# Fitting a minibinder to Immunity protein 8

A tyrosine sits on a loop of Immunity protein 8, from Bacillales, right beside a glutamate, offering a binder an aromatic ring, a hydroxyl and a neighbouring negative charge. Here a 68-residue minibinder meets that loop, a second loop and the nearby strands. All structures and binding outcomes are computed predictions, with no experiment behind them.

Target sequence: MIIPVLKGIDFVGDPKEQMNFNVRATAYISEENDKGADCFHFQVISPEYLAEFLSENNVFDGRATFIVSKFDLASLELEVNKILKDCIRPTWDEVGKAINRHLRWEYDNIEYMSSEELQTRVELDE

Starting binder: MINMKQEEYKKEAEKLIEEISKEFGISKEEVEEVVENKKKKLEEPGFPVSNLPPLLEFYRRLLRVQNQ

Structure prediction before any mutation:
């Protein structure tokens, strides 16, 4: 069984003291003995951002989203770890797919990479 | 053999490996091991050298996040 471990959370930008925010985030997750990680993307939004969004849009798609009362790293780490507890699987691919139900796995679409990419690899690796 | 683009990517990768090793006090071999493990997980024959600099930049970012 492969146990996913949270290695860190990275944010694009800094909400600072804003009450209205939408912050893009990446959870770095891998096996315990892996010094690298895979990227799992999500967003962190305030209720003010959501209300403003809904004033102009009928629907907000809530996948890979945490709605928070304040921007707090420790709280986000706890929530991500709650997700990971239910994502233990026999292989990393299965772990990644399980996490992908909650966060956006960077490799979710790797299987759809084109013949063009494969051809490029062959030419570049000579 | 290796064309000019491949050589440029390899030189950039070597520079990044040295920078990461120096910044975080880890051996070049450890940095290279992380890259090799990621390549194996992707299970793609002929992993393009053009992917090495972005992968190393990602690892540098991961390490910086872990030190904050």
């Amino acid at each position: 069984m492969i146990i996913p471990v949270l290695k860190g959370i990275d944010f694009v930008g800094d909400p600072k003291e804003q009450m209205n925010f939408n912050v893009r985030a990446t959870a770095y997750i891998s096996e315990e003995n892996d010094k690298g990680a895979d990227c799992f993307h999500f967003q962190v939004i305030s209720p003010e951002y959501l209300a403003e969004f809904l004033s102009e849009n009928n629907v907000f798609d809530g996948r890979a989203t945490f709605i928070v009362s304040k921007f707090d790293l420790a709280s986000l780490e706890l929530e991500v770890n709650k997700i990971l507890k239910d994502c233990i699987r026999p292989t990393w691919d299965e772990v990644g797919k399980a996490i992908n139900r909650h966060l956006r796995w960077e490799y979710d679409n790797i299987e759809y990479m084109s013949s063009e990419e494969l051809q490029t690899r062959v030419e570049l690796d000579e | 053999m290796i064309n000019m683009k491949q050589e440029e990517y390899k030189k950039e990768a070597e520079k990044l490996i040295e920078e990461i090793s120096k910044e975080f006090g880890i051996s070049k071999e450890e940095v290279e091991e992380v890259v090799e493990n990621k390549k194996k997980k992707l299970e793609e024959p002929g992993f393009p050298v053009s992917n090495l600099p972005p992968l190393l930049e990602f690892y540098r970012r991961l390490l910086r996040v872990q030190n904050q």

From the binder's helix 2, Lys38 and Leu42 reach that tyrosine, target Tyr107. From helix 3, Phe58, Leu62 and Val65 gather around target Tyr28. Each design is made from, and compared with, the best one so far, called the template.

## 1. What does Val65Ile do?

It is predicted to diminish binding. In helix 3, Val65 rests against target Gly8, Asp10 and Tyr28. Isoleucine adds just one carbon, yet the design has no reliable pose, suggesting that its shape suits this strand surface poorly.

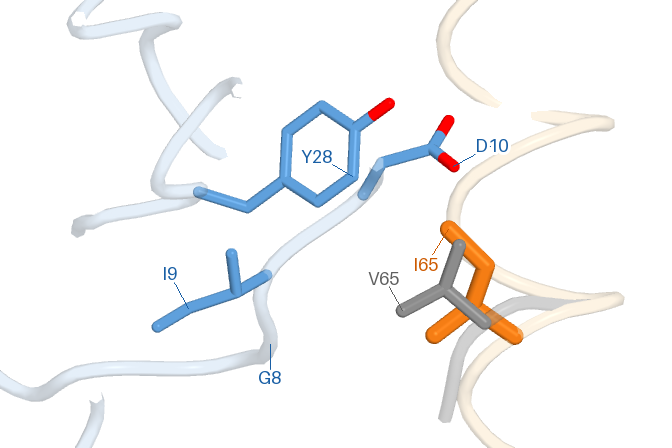
Val65Ile beside target Gly8, Ile9, Asp10 and Tyr28, with the old side chain gray, the new one orange and target residues blue. Throughout, dashed lines are the polar contacts of just the one model drawn; the text counts only contacts that most of the models share.

## 2. How do Leu42Glu and Glu44Asp fare?

Predicted binding is greatly reduced. In helix 2, Leu42 leans on target Tyr107, while Glu44 has no steady partner. The variant cannot be placed confidently. Trading a hydrophobic contact for a charge is the likelier cause, though neither substitution is tested alone.

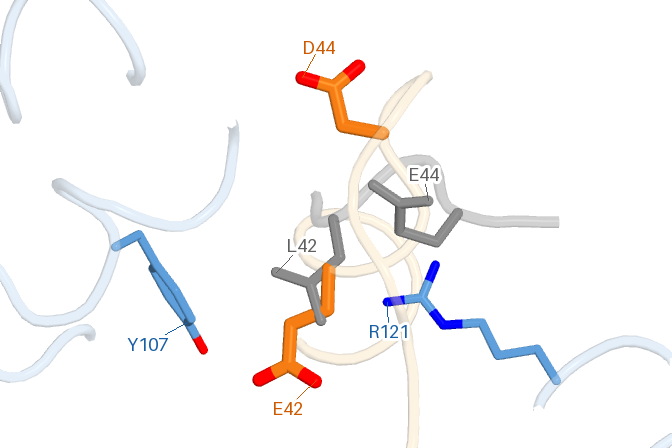
Leu42Glu and Glu44Asp overlaid on the template's pose, near target Tyr107 and Arg121.

## 3. What happens with Arg61Met and Leu62Pro?

The predicted effect is strongly negative, and no dependable pose emerges. Arg61 forms a salt bridge with target Asp10, and Leu62 covers target Tyr28 and Gly36. Methionine cannot make that bridge, and proline may distort helix 3, so either could be responsible.

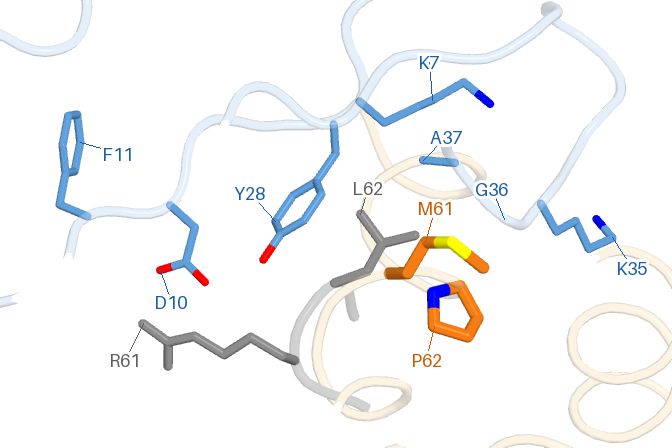
Arg61Met and Leu62Pro overlaid on the template's pose, near target Asp10, Tyr28 and Gly36.

## 4. Where do Leu62Phe and Val65Tyr lead?

Predicted binding is essentially unchanged, so the template stays. Both rings keep the old contacts, with Phe62 adding target Lys7 and Ala37, and Tyr65 adding target Ile9. However, the pose shifts and Lys38 loses its hydrogen bonds to target Ala37 and Tyr107, perhaps cancelling the extra packing.

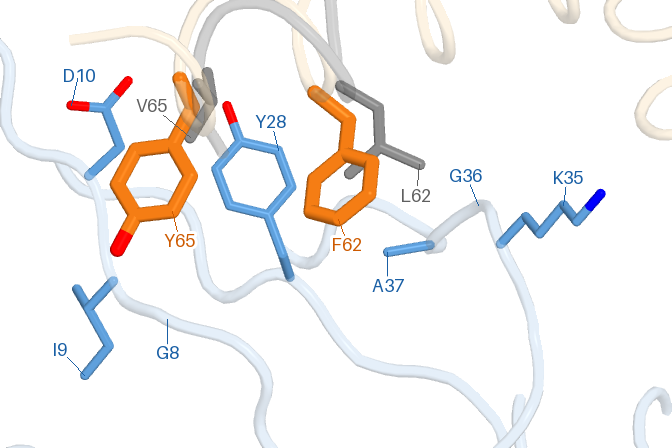
Leu62Phe and Val65Tyr with target Ile9, Asp10, Tyr28 and Ala37.

## 5. What does Phe47Tyr do?

It is predicted to boost binding, and Tyr47 joins the template. Phe47, in a binder loop, has no steady contact, whereas tyrosine meets target Leu118 and Val122 in a shifted pose. Binder Lys41 also gains a salt bridge to target Asp38, so the benefit may come from the overall repositioning.

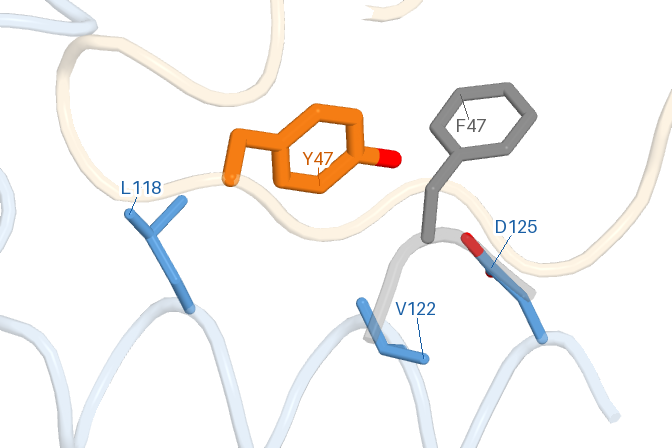
Phe47Tyr near target Leu118, Val122 and Asp125, with the old binder overlaid on the new pose.

## 6. What about Lys38Val and Tyr59Leu?

This design is far inferior by the score and lacks a trustworthy pose. Lys38 pairs with target Asp38 and Glu106 and hydrogen-bonds to target Tyr107 and the Ala37 backbone. Valine's side chain can do none of this. Tyr59, in helix 3, only grazes target Lys35, making the lost lysine the main suspect.

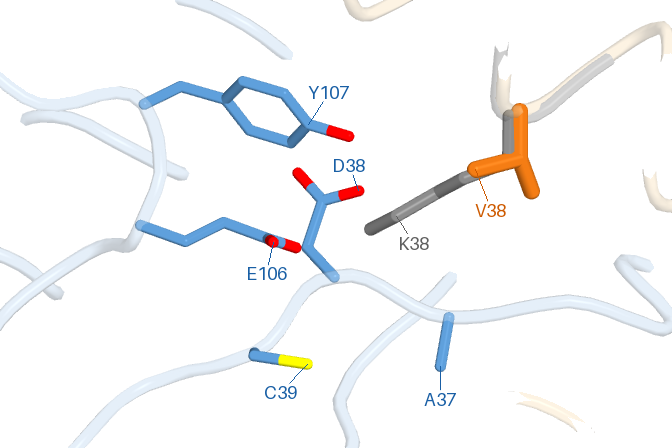
Lys38Val overlaid on the template's pose, among target Ala37, Asp38, Glu106 and Tyr107.

## 7. How does Phe58Leu compare?

Predicted binding is reduced. From helix 3, the phenylalanine ring spans target Tyr28, Ala37 and Cys39, but leucine reaches only Cys39. Binder Leu62 and Val65 lose some packing too. Hydrophobicity alone seems insufficient without the breadth of the ring.

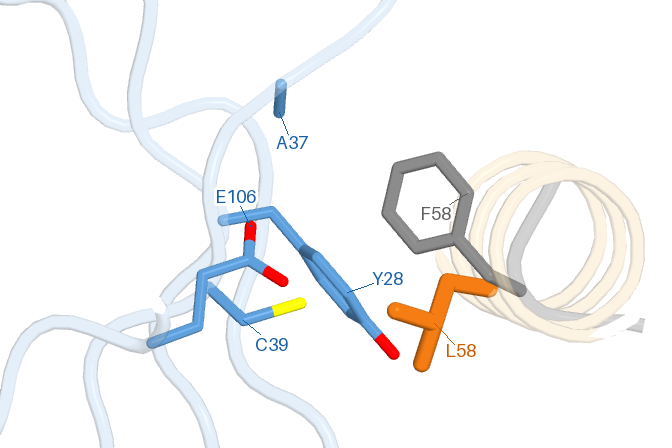
Phe58Leu with target Tyr28, Ala37, Cys39 and Glu106.

## 8. What comes of Glu30Arg and Gln66Asn?

Together they are predicted to diminish binding sharply, leaving the pose uncertain. Glu30, in helix 2, forms a salt bridge with target Lys35, which arginine would probably repel. Gln66, in helix 3, touches target Lys7, which the shorter asparagine might miss. Their effects cannot be separated here.

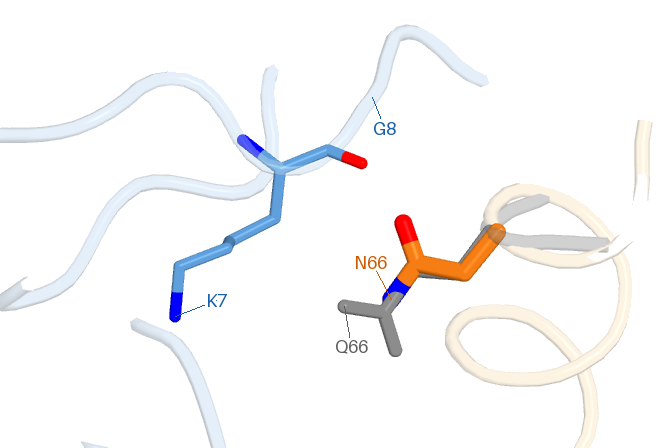
Gln66Asn overlaid on the template's pose, beside target Lys7 and Gly8.

## 9. What does Val34Glu do?

Its predicted effect is strongly negative. Val34, in helix 2, lies against target Lys35. Glutamate might seem a natural partner for lysine, but no reliable pose results. Nonpolar packing may matter more here, or nearby target Asp34 may repel the new charge.

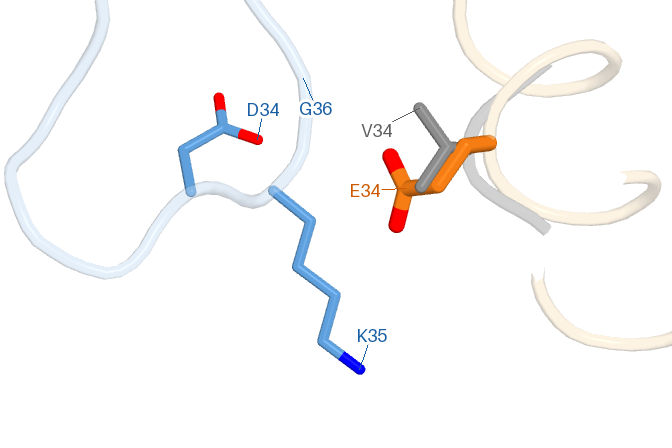
Val34Glu beside target Asp34, Lys35 and Gly36.

## 10. How do Pro45Arg and Ser50Glu fare?

Predicted binding is improved, and both carry forward. Pro45, in helix 2, touches target Ile110. In a shifted pose, arginine instead bridges to target Asp38 and lies against Tyr107, plausibly suiting a patch both acidic and aromatic. Binder loop position 50 only brushes the target before and after, so arginine is the likelier contributor, though it is not isolated.

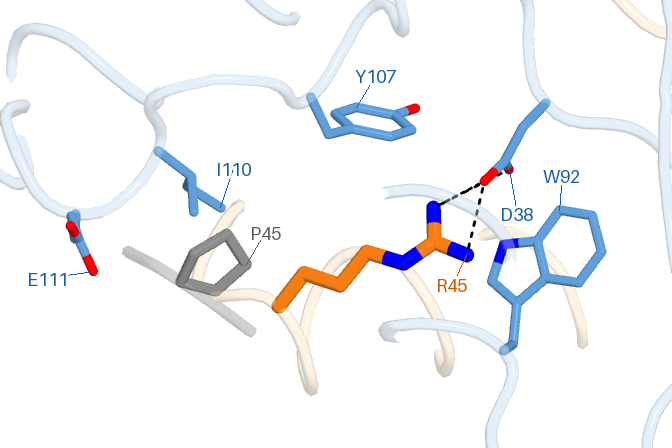
Pro45Arg with target Asp38, Trp92, Tyr107 and Ile110.

## 11. What happens with Lys41Glu and Pro54Leu?

The design is far inferior by the score. In helix 2, Lys41 pairs with target Glu31 and Asp34, whereas glutamate, possibly repelled, finds no steady partner. In helix 3, Leu54 makes a new contact with target Tyr28, but the pose shifts and binder Phe58, Leu62 and Val65 all lose some packing.

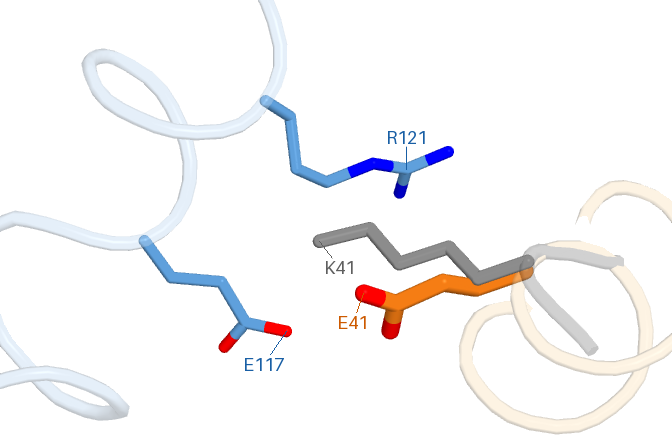
Lys41Glu near target Glu117 and Arg121, with the old binder overlaid on the new pose.

## 12. What does the reversal Tyr47Phe do?

Predicted binding is about the same, and the template keeps tyrosine. Tyr47 now contacts target Tyr107, Ile110 and Leu118, while phenylalanine retains only Ile110. The contacts do not explain the tie. Given design 5, the hydroxyl's value may depend on the surrounding sequence and pose.

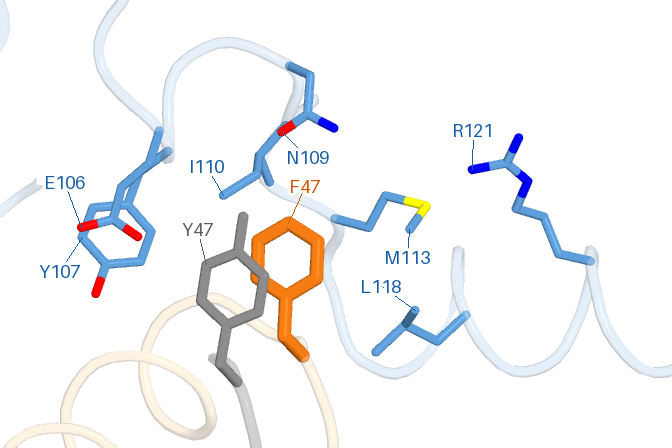
Tyr47Phe among target Glu106, Tyr107, Ile110 and Leu118.

## 13. Where do Leu62Ile and Gln66Tyr lead?

Predicted binding is greatly reduced. Leu62 touches target Tyr28, Gly36 and Ala37, but isoleucine keeps only Tyr28, perhaps because it branches closer to the backbone. Tyr66 preserves the contact with target Lys7. The pose also shifts, and binder Lys38 and Arg45 lose their bridges to target Asp38. Either substitution could contribute.

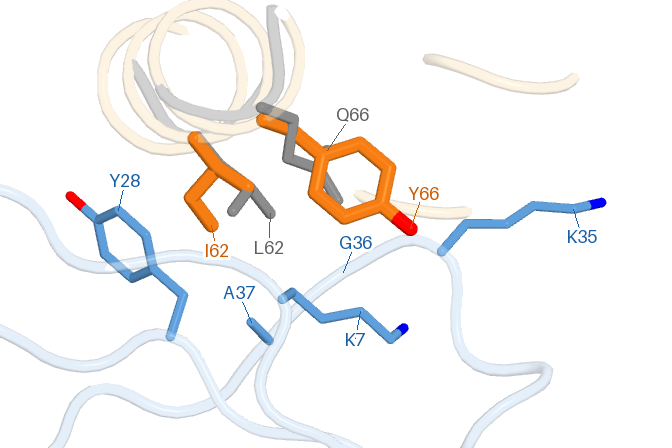
Leu62Ile and Gln66Tyr with target Lys7, Tyr28, Gly36 and Ala37.

## 14. What about Lys41Thr and Tyr59Arg?

The predicted effect is positive, and both enter the template. Thr41 gives up lysine's bridges to target Glu31 and Asp34 and settles against Tyr107. Binder position 59 still only skims target Lys35. Binder Lys38 and Arg45 lose their bridges to target Asp38, while Arg45 gains target Trp105. Packing against these rings may outweigh the lost charge pairs, but neither substitution can be credited alone.

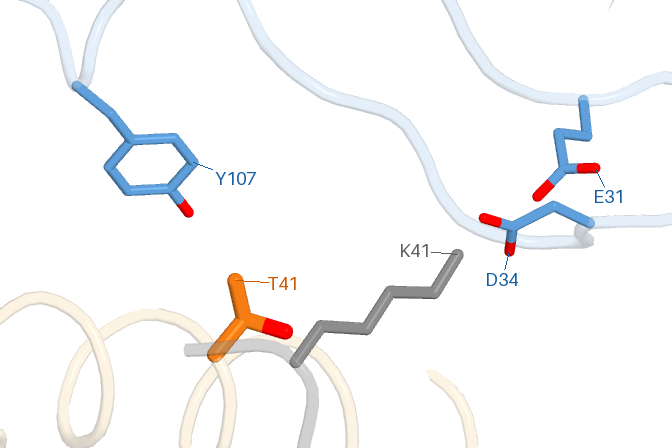
Lys41Thr with target Glu31, Asp34 and Tyr107.

## 15. How does Arg45Phe compare?

It is far inferior by the score, with no convincing pose. In this template, Arg45 bridges to target Asp93 and rests on Trp105 and Tyr107. Phenylalanine could pack against rings but cannot pair with an acid, which suggests that arginine's charge and reach matter.

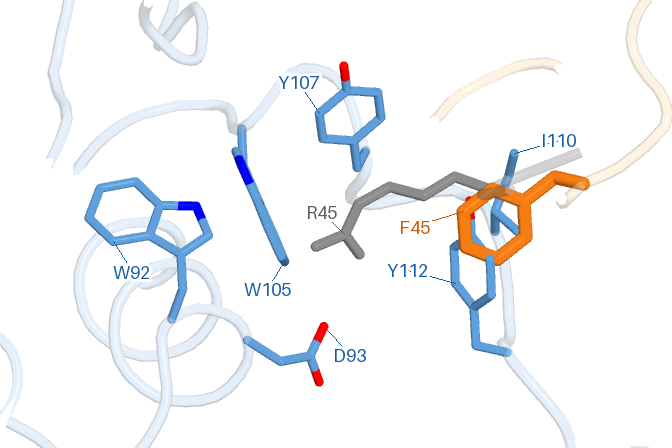
Arg45Phe overlaid on the template's pose, near target Asp93, Trp105 and Tyr107.

## 16. What does Val65Ile do in this template?

It is predicted to diminish binding severely. Val65 still sits on target Gly8, Asp10 and Tyr28, and isoleucine again leaves the pose unresolved. Since the larger tyrosine is tolerated alongside Leu62Phe in design 4, shape seems a better explanation than size alone.

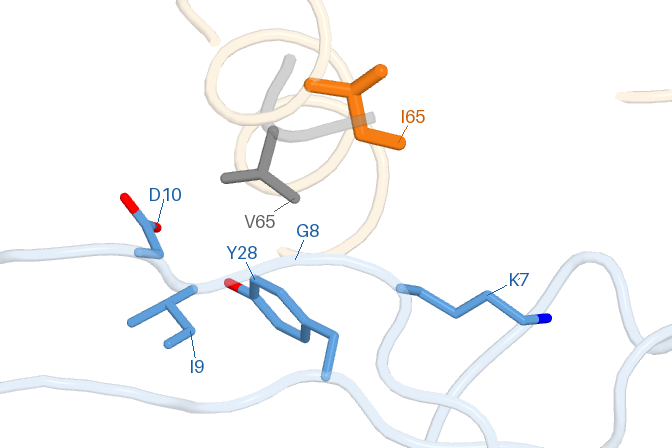
Val65Ile overlaid on the template's pose, beside target Gly8, Asp10 and Tyr28.

## 17. What comes of Gln6Met and Arg45Gln?

The predicted effect is strongly negative, and the binder cannot be placed reliably. Gln6, in helix 1, has no steady target contact. Glutamine at binder position 45 is polar but lacks arginine's charge for target Asp93 and its length for Trp105 and Tyr107. That loss is the probable cause, consistent with design 15.

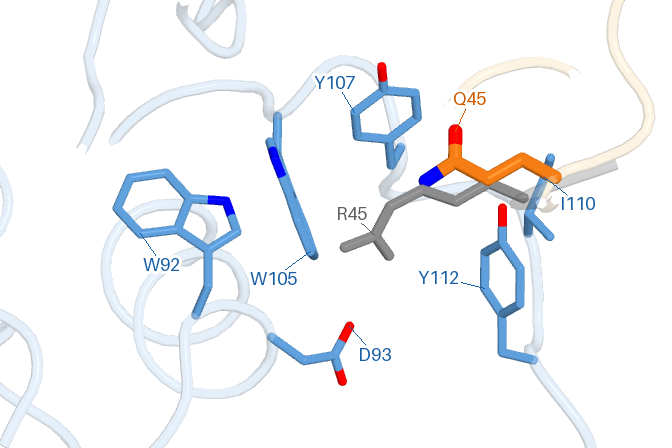
Arg45Gln overlaid on the template's pose, near target Asp93, Trp105 and Tyr107.

## What this target wants from a binder

Design 14 is the best of the series, far superior to the start by the score. It carries Lys41Thr, Pro45Arg, Phe47Tyr, Ser50Glu and Tyr59Arg.

Final binder: MINMKQEEYKKEAEKLIEEISKEFGISKEEVEEVVENKKKTLEERGYPVENLPPLLEFRRRLLRVQNQ

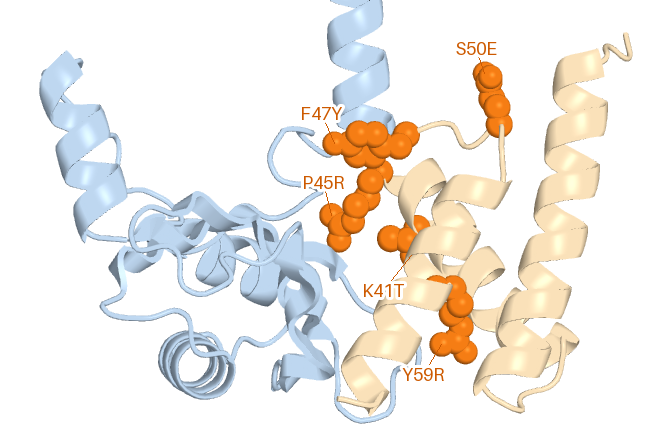
The final complex, with the target pale blue, the binder pale orange and side chains that differ from the start as orange spheres.

On binder helix 3, the predictions favor closely fitted hydrophobic side chains around target Tyr28: an aromatic ring at 58, leucine at 62 and valine at 65. Beside them, Arg61 supplies a positive charge for target Asp10.

On helix 2, they favor long, positive side chains at 38 and 45, pairing with target Glu106 and Asp93 respectively. Binder Thr41, Leu42 and the loop's Tyr47 surround target Tyr107, although phenylalanine serves about as well at 47 in design 12. Binder Glu30 and Val34 offer target Lys35 an opposite charge and a nonpolar surface.

The predictions argue against glutamate at binder position 34, phenylalanine at 45, leucine at 58 and isoleucine at 65. Less certainly, because they come from paired substitutions, they also disfavor reversing the charge at 30 or 41, removing Lys38, placing an acid at 42, and putting proline or isoleucine at 62.